User: The starting design is a 66-residue minibinder against an acyl-CoA thioesterase from Bacteroidota.

Starting design: GLDDYDNAEKDEVIDLIADKINSELKLLLERAEQSPDGKATIPMVVDVEFQGKTERFDVSLQMNLN

Target: MDYQYLHSFPIQIRWNDIDVLGHTTNSVYQQYFDLGRLQYFNDVLKEQMDFQEEGLILASISVNYFNPINLYDKIEVRTKIVRLGNKSLEMHQIVFNLSTNVTAAESKGIMVGFSGKDNKTIPVPERWRNRIAEFEKDIDFGL

The predicted pose of the binder on its target:
């Protein structure tokens, strides 16, 4: 299913991101996904997570790589929450290449509510669910 | 994979995966706290039983304290 992404974060490709053959490693794509995810939650949740009290961890389920990127390409990470569970969120991300107009990579997983002090999963805080539902206006989460 | 489930089933399956993760939370947090960049990754195999069937998920648990 193709989603309409409402959040994007531009990525500055660095010299060390691209090898001499013009290829990017899986770990570099992972860094891009991490940056996009961090920016998504900063923009959408509008608060800093305190992982001892209330945090989100990623359970990554699949990552697929489709197309290479080149040093001077303009790329961005697009991030969307597509489902709200009780203790979890389903998250989809892509690295989109604006210079070539193709998806370079995709990442699918869930974010899981977590309390470090209690060392256990927790329900996603209601205020976070509400903020996500307000942002992802093209999805009816049934809240 | 997760795409094998319809939307109603996914609501339940993602919480089942979340419940299975509890066993690795202490280790994941300890590694992230000890890491110079605040990041940790732990591979995990999660067996989810749903509607009489068991499906195996190969997941990568990731924490970023920053």
């Amino acid at each position: 299913m193709d989603y309409q992404y409402l959040h994007s974060f531009p990525i500055q490709i660095r010299w060390n991101d691209i090898d001499v053959l013009g290829h990017t490693t899986n770990s570099v794509y992972q860094q891009y996904f991490d940056l996009g995810r961090l920016q998504y939650f900063n923009d959408v949740l509008k608060e800093q997570m305190d992982f001892q009290e209330e945090g989100l961890i990623l359970a990554s389920i699949s990552v697929n790589y489709f197309n290479p990127i080149n040093l001077y390409d303009k790329i961005e990470v697009r991030t969307k929450i597509v489902r709200l569970g009780n203790k979890s969120l389903e998250m989809h991300q892509i690295v989109f290449n604006l210079s070539t107009n193709v998806t370079a990579a995709e990442s699918k997983g869930i974010m899981v509510g977590f309390s470090g002090k209690d060392n256990k999963t927790i329900p996603v805080p209601e205020r976070w669910r509400n903020r996500i539902a307000e942002f992802e206006k093209d999805i009816d989460f049934g809240l | 994979g997760l795409d094998d489930y319809d939307n109603a089933e996914k609501d339940e399956v993602i919480d089942l995966i979340a419940d299975k993760i509890n066993s690795e939370l202490k280790l994941l947090l300890e590694r992230a706290e000890q890491s110079p960049d605040g990041k940790a990754t732990i591979p995990m195999v999660v067996d989810v039983e749903f509607q009489g069937k068991t499906e195996r998920f190969d997941v990568s648990l990731q924490m970023n304290l920053n």

How does it sit?

Expert: The binder's first helix lies across the target's strands. Its Asp11 and Asp15 make polar contacts with the target's Arg83 to Ser88 stretch, its Asn22 hydrogen-bonds to target Thr121, and its Leu25 and Leu29 rest on target Phe114. The binder's second strand pairs with the backbone of target Leu58 and Ser60, and binder Met63 and Leu65 meet target Phe51. All structures and outcomes here are computed, not measured.

User: Can the D3E/D15V/N66V variant out-bind this parent sequence?

Expert: No, it is predicted to fall short. In the helix, Asp15 hydrogen-bonds to the backbone of target Asn86, Lys87 and Ser88, which valine's side chain cannot do. In the binder's loops, Glu3 drops a salt bridge to target Lys108, and Val66 makes no lasting contact. No single swap can be blamed.

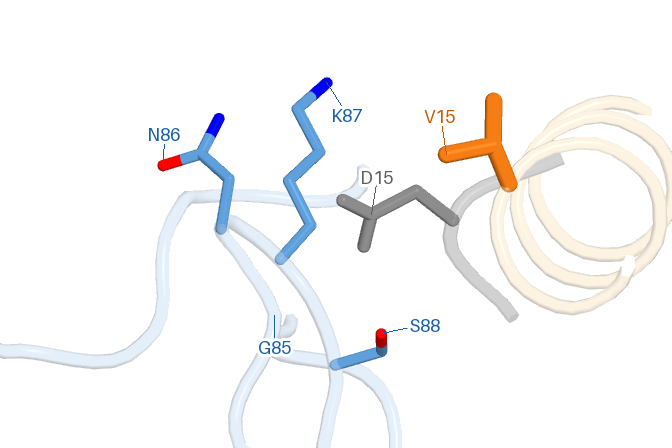
D15V beside target Gly85 to Ser88, with the old side chain gray, the new one orange and the target's residues blue. Dashes in these pictures mark polar contacts in a single prediction; a bond that most other predictions lack is treated as absent in the text.

User: What does K26L/V59T/L65I do to the strength of the complex?

Expert: It weakens the modelled complex. Helix position 26 trades a backbone hydrogen bond to target Asn119 for packing, Thr59 on the second strand gains a hydrogen bond to target Ser60's backbone, and Ile65 still meets target Phe51. These contacts don't single out a cause.

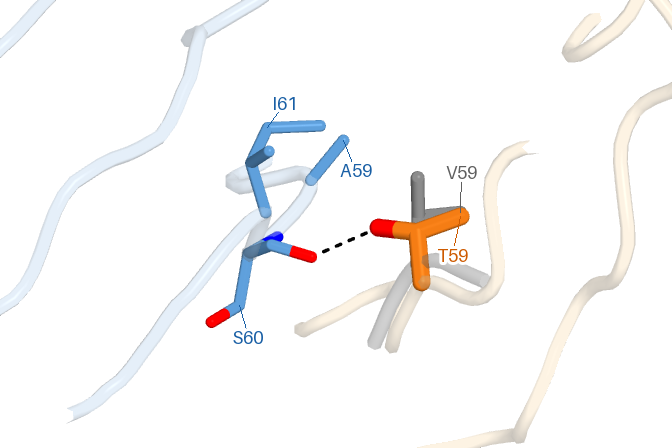
V59T beside target Ala59, Ser60 and Ile61.

User: True or false: relative to the parent sequence, D11M/L29V/D58A would favor binding.

Expert: False; predicted binding is about the same. Met11 stays against target Arg83 without the salt bridge, and the shorter Val29 keeps target Phe114 but loses Gly116. Binder position 58 only grazes the target either way. The salt bridge appears dispensable in this combination.

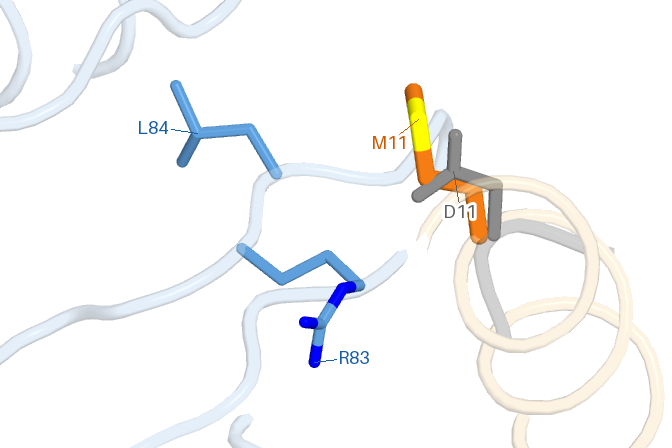
D11M beside target Arg83 and Leu84.

User: Classify the effect of S60L on binding as increased, decreased or unchanged.

Expert: Essentially unchanged, by prediction. The binder's strand loses its backbone hydrogen bond to target Ser60, while its Val59 settles against target Ala59, which may compensate.

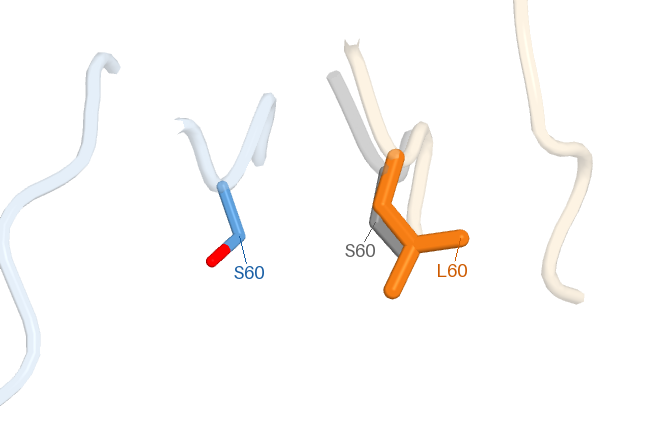
The binder's S60L beside target Ser60.

User: Would you keep the Q62L variant or drop it?

Expert: Either way; computed binding doesn't notably shift, so the parent sequence stays. Leucine loses glutamine's packing against target Leu58 but keeps the strand-to-strand hydrogen bond, which uses only backbone atoms.

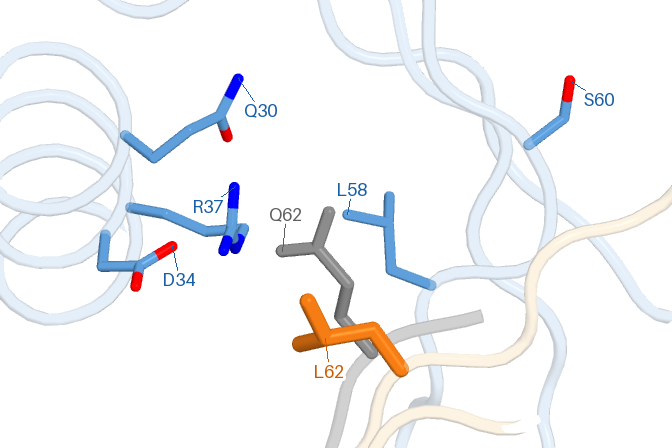
Q62L with target Asp34, Arg37, Leu58 and Ser60.

User: Would L29F be preferred over the parent sequence for engaging the target?

Expert: Yes, it is predicted to bind better, and it becomes the parent sequence. From the helix, Leu29 touches target Phe114 and Gly116; phenylalanine keeps both and also reaches target Phe51 and Gln52. The larger ring probably fills this aromatic patch more completely. Contacts also shift elsewhere, with binder Ala18 picking up target Thr121.

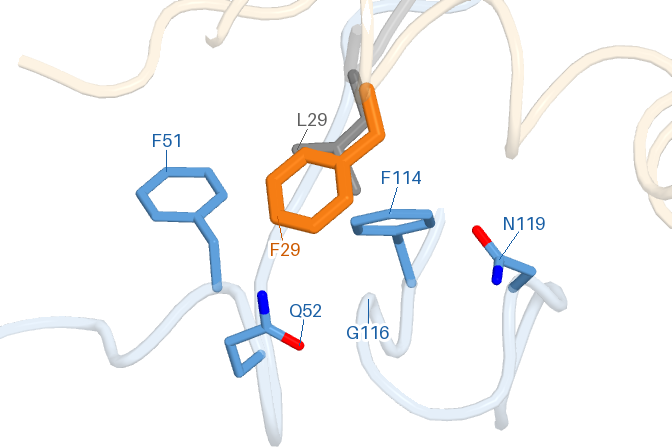
L29F among target Phe51, Gln52, Phe114 and Gly116.

User: Can I21W out-bind the new parent sequence?

Expert: No, it falls short in the prediction. Ile21, in the helix, rests on target Thr121, whereas tryptophan reaches target Ile57, Ala59 and Val112. Binder Ala18 and Asn22 lose hydrogen bonds to Thr121, suggesting that the bulky ring buys its contacts by unseating the helix.

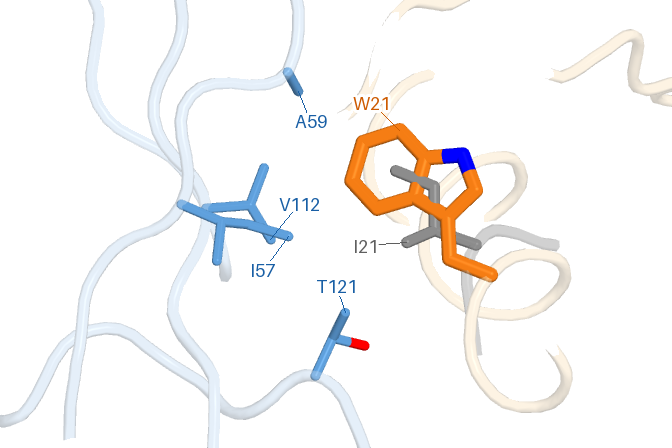
I21W among target Ile57, Ala59, Val112 and Thr121.

User: What does L65Y do to the strength of the complex?

Expert: It is expected to weaken it. Leu65, in the binder's tail, lies against target Phe51; tyrosine leaves that ring and only brushes target Gln52. Losing the hydrophobic contact is a plausible cost.

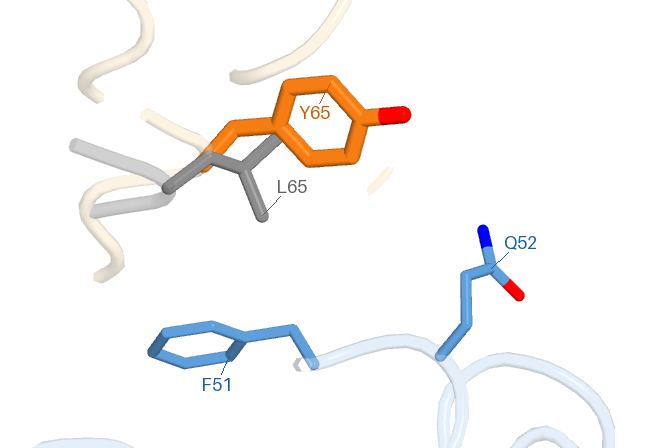
L65Y beside target Phe51 and Gln52.

User: True or false: I21Y/N22Y/S60Y would favor binding.

Expert: False; it is predicted to disfavor binding strongly. Position 21 shifts from target Thr121 to Ala59, and Tyr22 exchanges asparagine's hydrogen bonds with target Thr121 for bonding to the backbone of target Asn119. Binder Tyr60 restores backbone pairing with target Ser60. Crowding along the helix would fit the I21W result, though these swaps aren't separated.

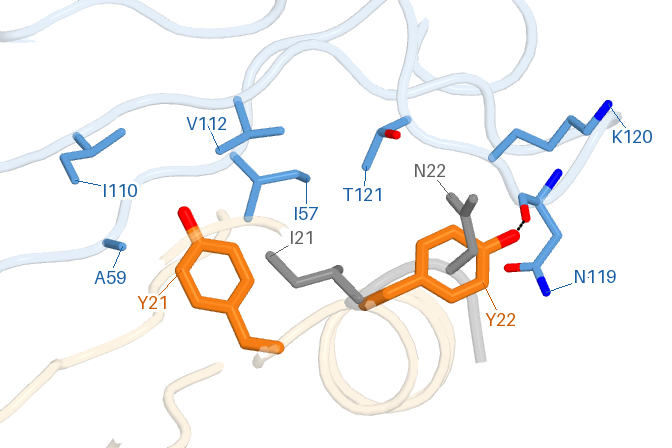
N22Y and I21Y with target Ala59, Asn119, Lys120 and Thr121.

User: Is binding increased, decreased or unchanged with I14K/L65F?

Expert: Predicted binding is sharply decreased. Lys14 keeps isoleucine's contact with target Ile110 and adds a salt bridge to target Glu90, but puts a positive charge near target Arg83. Phe65 still touches target Phe51. Repulsion at the helix, bulk in the tail, or both could be responsible.

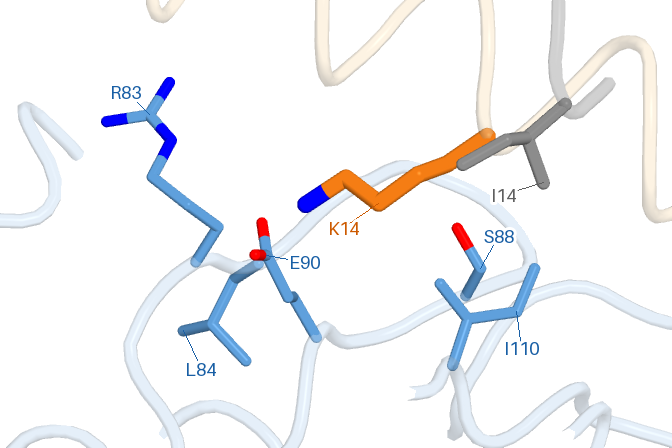
I14K among target Arg83, Glu90 and Ile110.

User: Keep or drop D15R/L65M?

Expert: Either way; modelled binding hardly moves, and the parent sequence stands. Arg15 gives up aspartate's hydrogen bonds to target Asn86 and Lys87, while the flexible Met65 stays on target Phe51. Contacts regained near the binder's N-terminus may offset the loss, but Asp15 does not look indispensable.

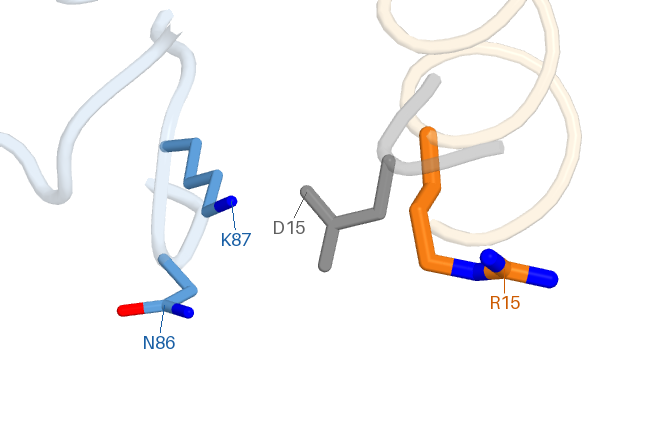
D15R beside target Asn86 and Lys87.

User: Would D15E/K39Q/L61F be preferred over the parent sequence?

Expert: No, the parent sequence is predicted to bind better. Glu15 hydrogen-bonds along target Asn86 to Ser88, and Phe61 on the second strand reaches target Ile57 as well as Ala59. However, Gln39 on the first strand loses lysine's salt bridge to target Asp34, and binder Ala18 and Ile21 leave target Thr121. Those losses may outweigh the gains.

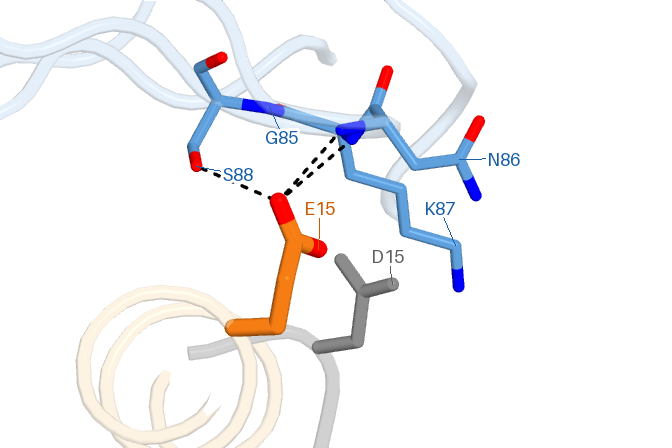
D15E beside target Gly85, Asn86, Lys87 and Ser88.

User: Can F29Q out-bind the parent sequence?

Expert: No, its computed binding falls short. Glutamine hydrogen-bonds to target Gly116 and Asn119 but abandons target Phe51, Gln52 and Phe114. Polar groups must shed water to bond, so these links probably repay less than burying a ring among other rings.

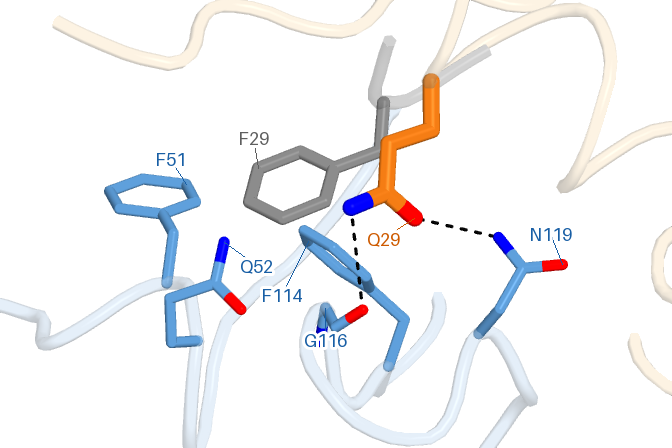
F29Q among target Phe51, Phe114, Gly116 and Asn119.

User: What does K26I do to the strength of the complex?

Expert: It weakens the predicted complex. Both side chains lie against target Asn119, so the local contact doesn't explain it. Farther along the helix, binder Ala18 loses target Thr121, which may reflect a change in seating.

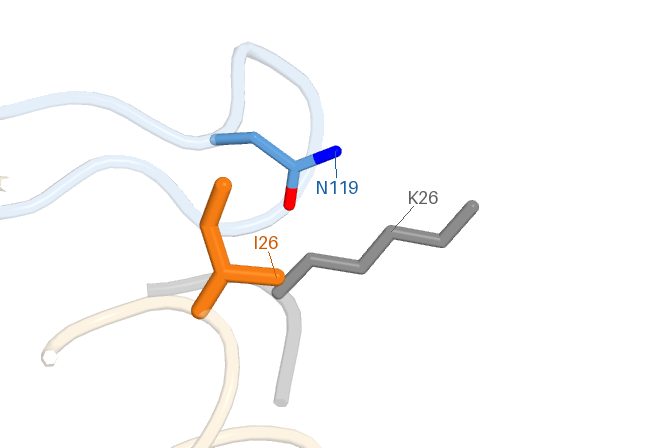
K26I beside target Asn119.

User: True or false: N7Y would favor binding.

Expert: False; it is expected to disfavor binding. Early in the helix, tyrosine keeps asparagine's contact with target Arg83 and adds a backbone hydrogen bond to it. Binder Asp15 meanwhile loses target Asn86, but since D15R/L65M tolerates that loss, the cause is unclear.

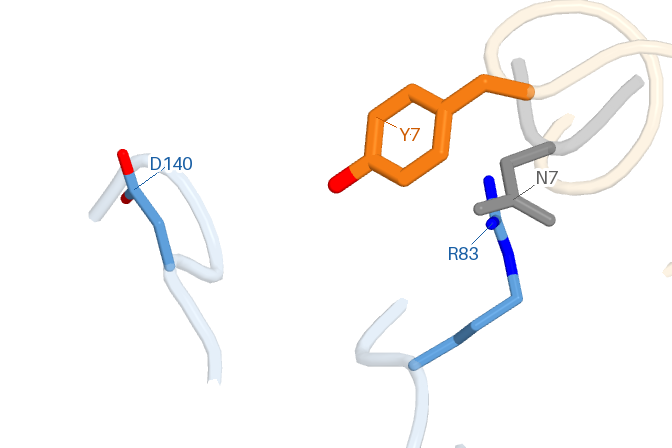
N7Y beside target Arg83 and Asp140.

User: How would you classify the effect of N22D/V59L on binding?

Expert: Increased, in the prediction, so both swaps join the parent sequence. Asp22 keeps asparagine's hydrogen bonds to target Thr121 and its packing against target Lys120. Leu59 only skims target Ala59, where valine makes fuller contact. A negative charge may suit the nearby target lysines, but no new salt bridge appears, and neither swap can be credited alone.

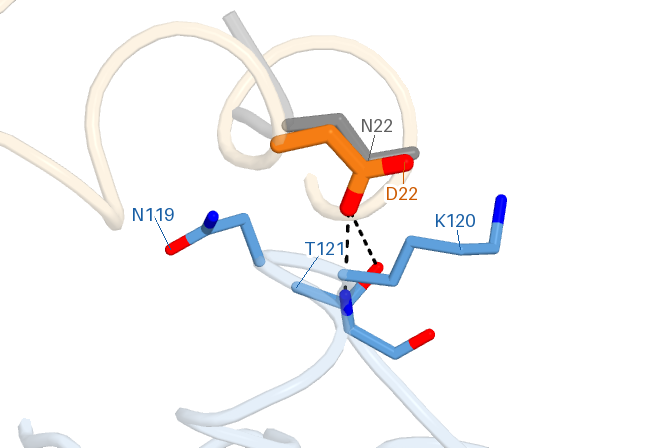
N22D beside target Asn119, Lys120 and Thr121.

User: Would you keep S23A/L25A/V46A or drop it?

Expert: Keep it; predicted binding improves, making it the parent sequence. Ala25 retains target Phe114 but gives up leucine's contacts with target Asn119, Lys120 and Thr121. Binder positions 23, in the helix, and 46, in the first strand, have no lasting target contact before or after. Binder Phe29, Leu61 and Met63 gain packing against target Phe114, Ile57 and Phe51, respectively. Smaller side chains may let these residues settle closer, though each swap's share is unknown.

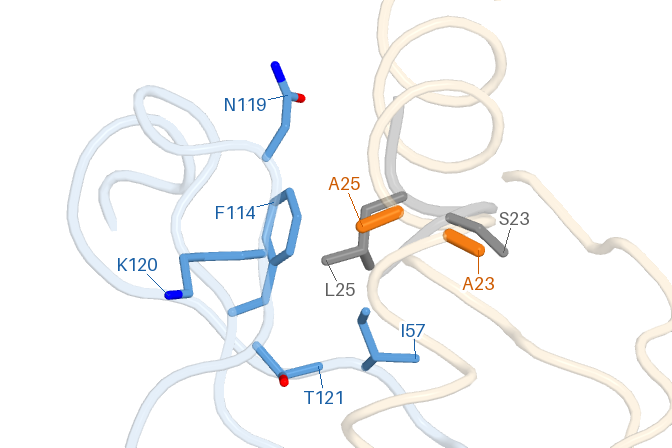
L25A and S23A with target Ile57, Phe114 and Asn119 to Thr121.

User: Would Q62M/L65W/N66L be preferred over that parent sequence?

Expert: No, the parent sequence is predicted to bind far better. Met62 preserves the contacts with target Leu58, Trp65 stays on target Phe51, and Leu66 spreads over target Arg37, Leu38, Phe41 and Met49, where asparagine only grazes Leu38. Yet the binder's helix loses contacts from Ala18, Lys26 and Leu28. The bulkier tail may pull it out of place.

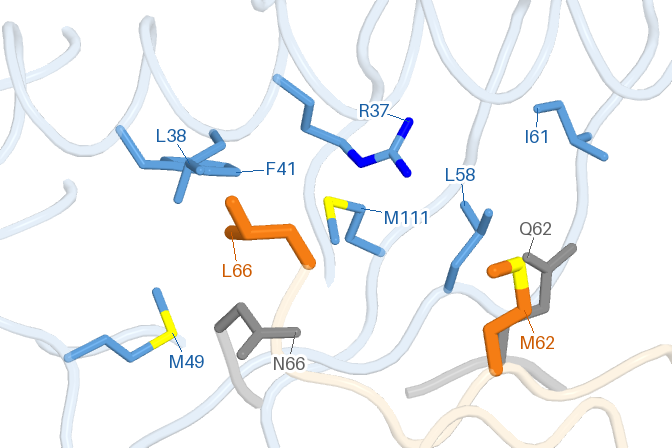
Q62M and N66L with target Arg37, Leu38, Phe41, Met49 and Leu58.

User: Which design comes out best overall?

Expert: The one carrying N22D/S23A/L25A/L29F/V46A/V59L. It is predicted to bind far better than the starting design, and its interface is modelled with confidence.

Final design: GLDDYDNAEKDEVIDLIADKIDAEAKLLFERAEQSPDGKATIPMVADVEFQGKTERFDLSLQMNLN

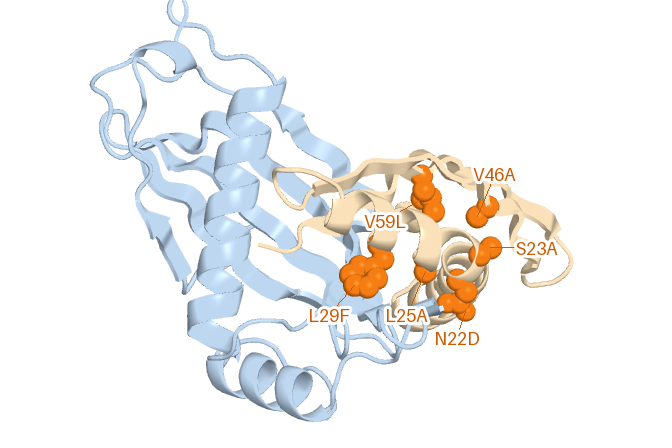
The whole final complex, with the target pale blue, the binder pale orange and the side chains that differ from the start as orange spheres.

User: What does this target want from a binder?

Expert: The predictions favor hydrophobic cover over target Phe51, Ile57 and Phe114. The clearest evidence is at binder position 29, where phenylalanine beats both leucine and glutamine in single swaps. Binder Leu28, Leu61, Met63 and Leu65 complete that surface, while position 62 pairs with target Leu58 through its backbone and tolerates leucine. At 65, leucine is the supported choice, with methionine tolerated in one combination.

Along the binder's helix, they favor compact residues against target Thr121: Ala18, Ile21 and a short hydrogen-bonding side chain at 22. Asp22 and Ala25 both belong to improved variants, though only alongside other swaps. Earlier in the helix, the best design keeps hydrophobic Ile14 on target Ile110 and polar Asn7, Asp11 and Asp15 near target Arg83 to Asn86, although neither aspartate appears essential.

The predictions argue against aromatics at binder positions 7, 21 and 65, branched hydrophobics in place of Lys26, and possibly a positive charge at 14, with some of that evidence coming only from combined swaps. They favor added bulk where it fills the target's aromatic patch and leaves the helix seated on target Thr121.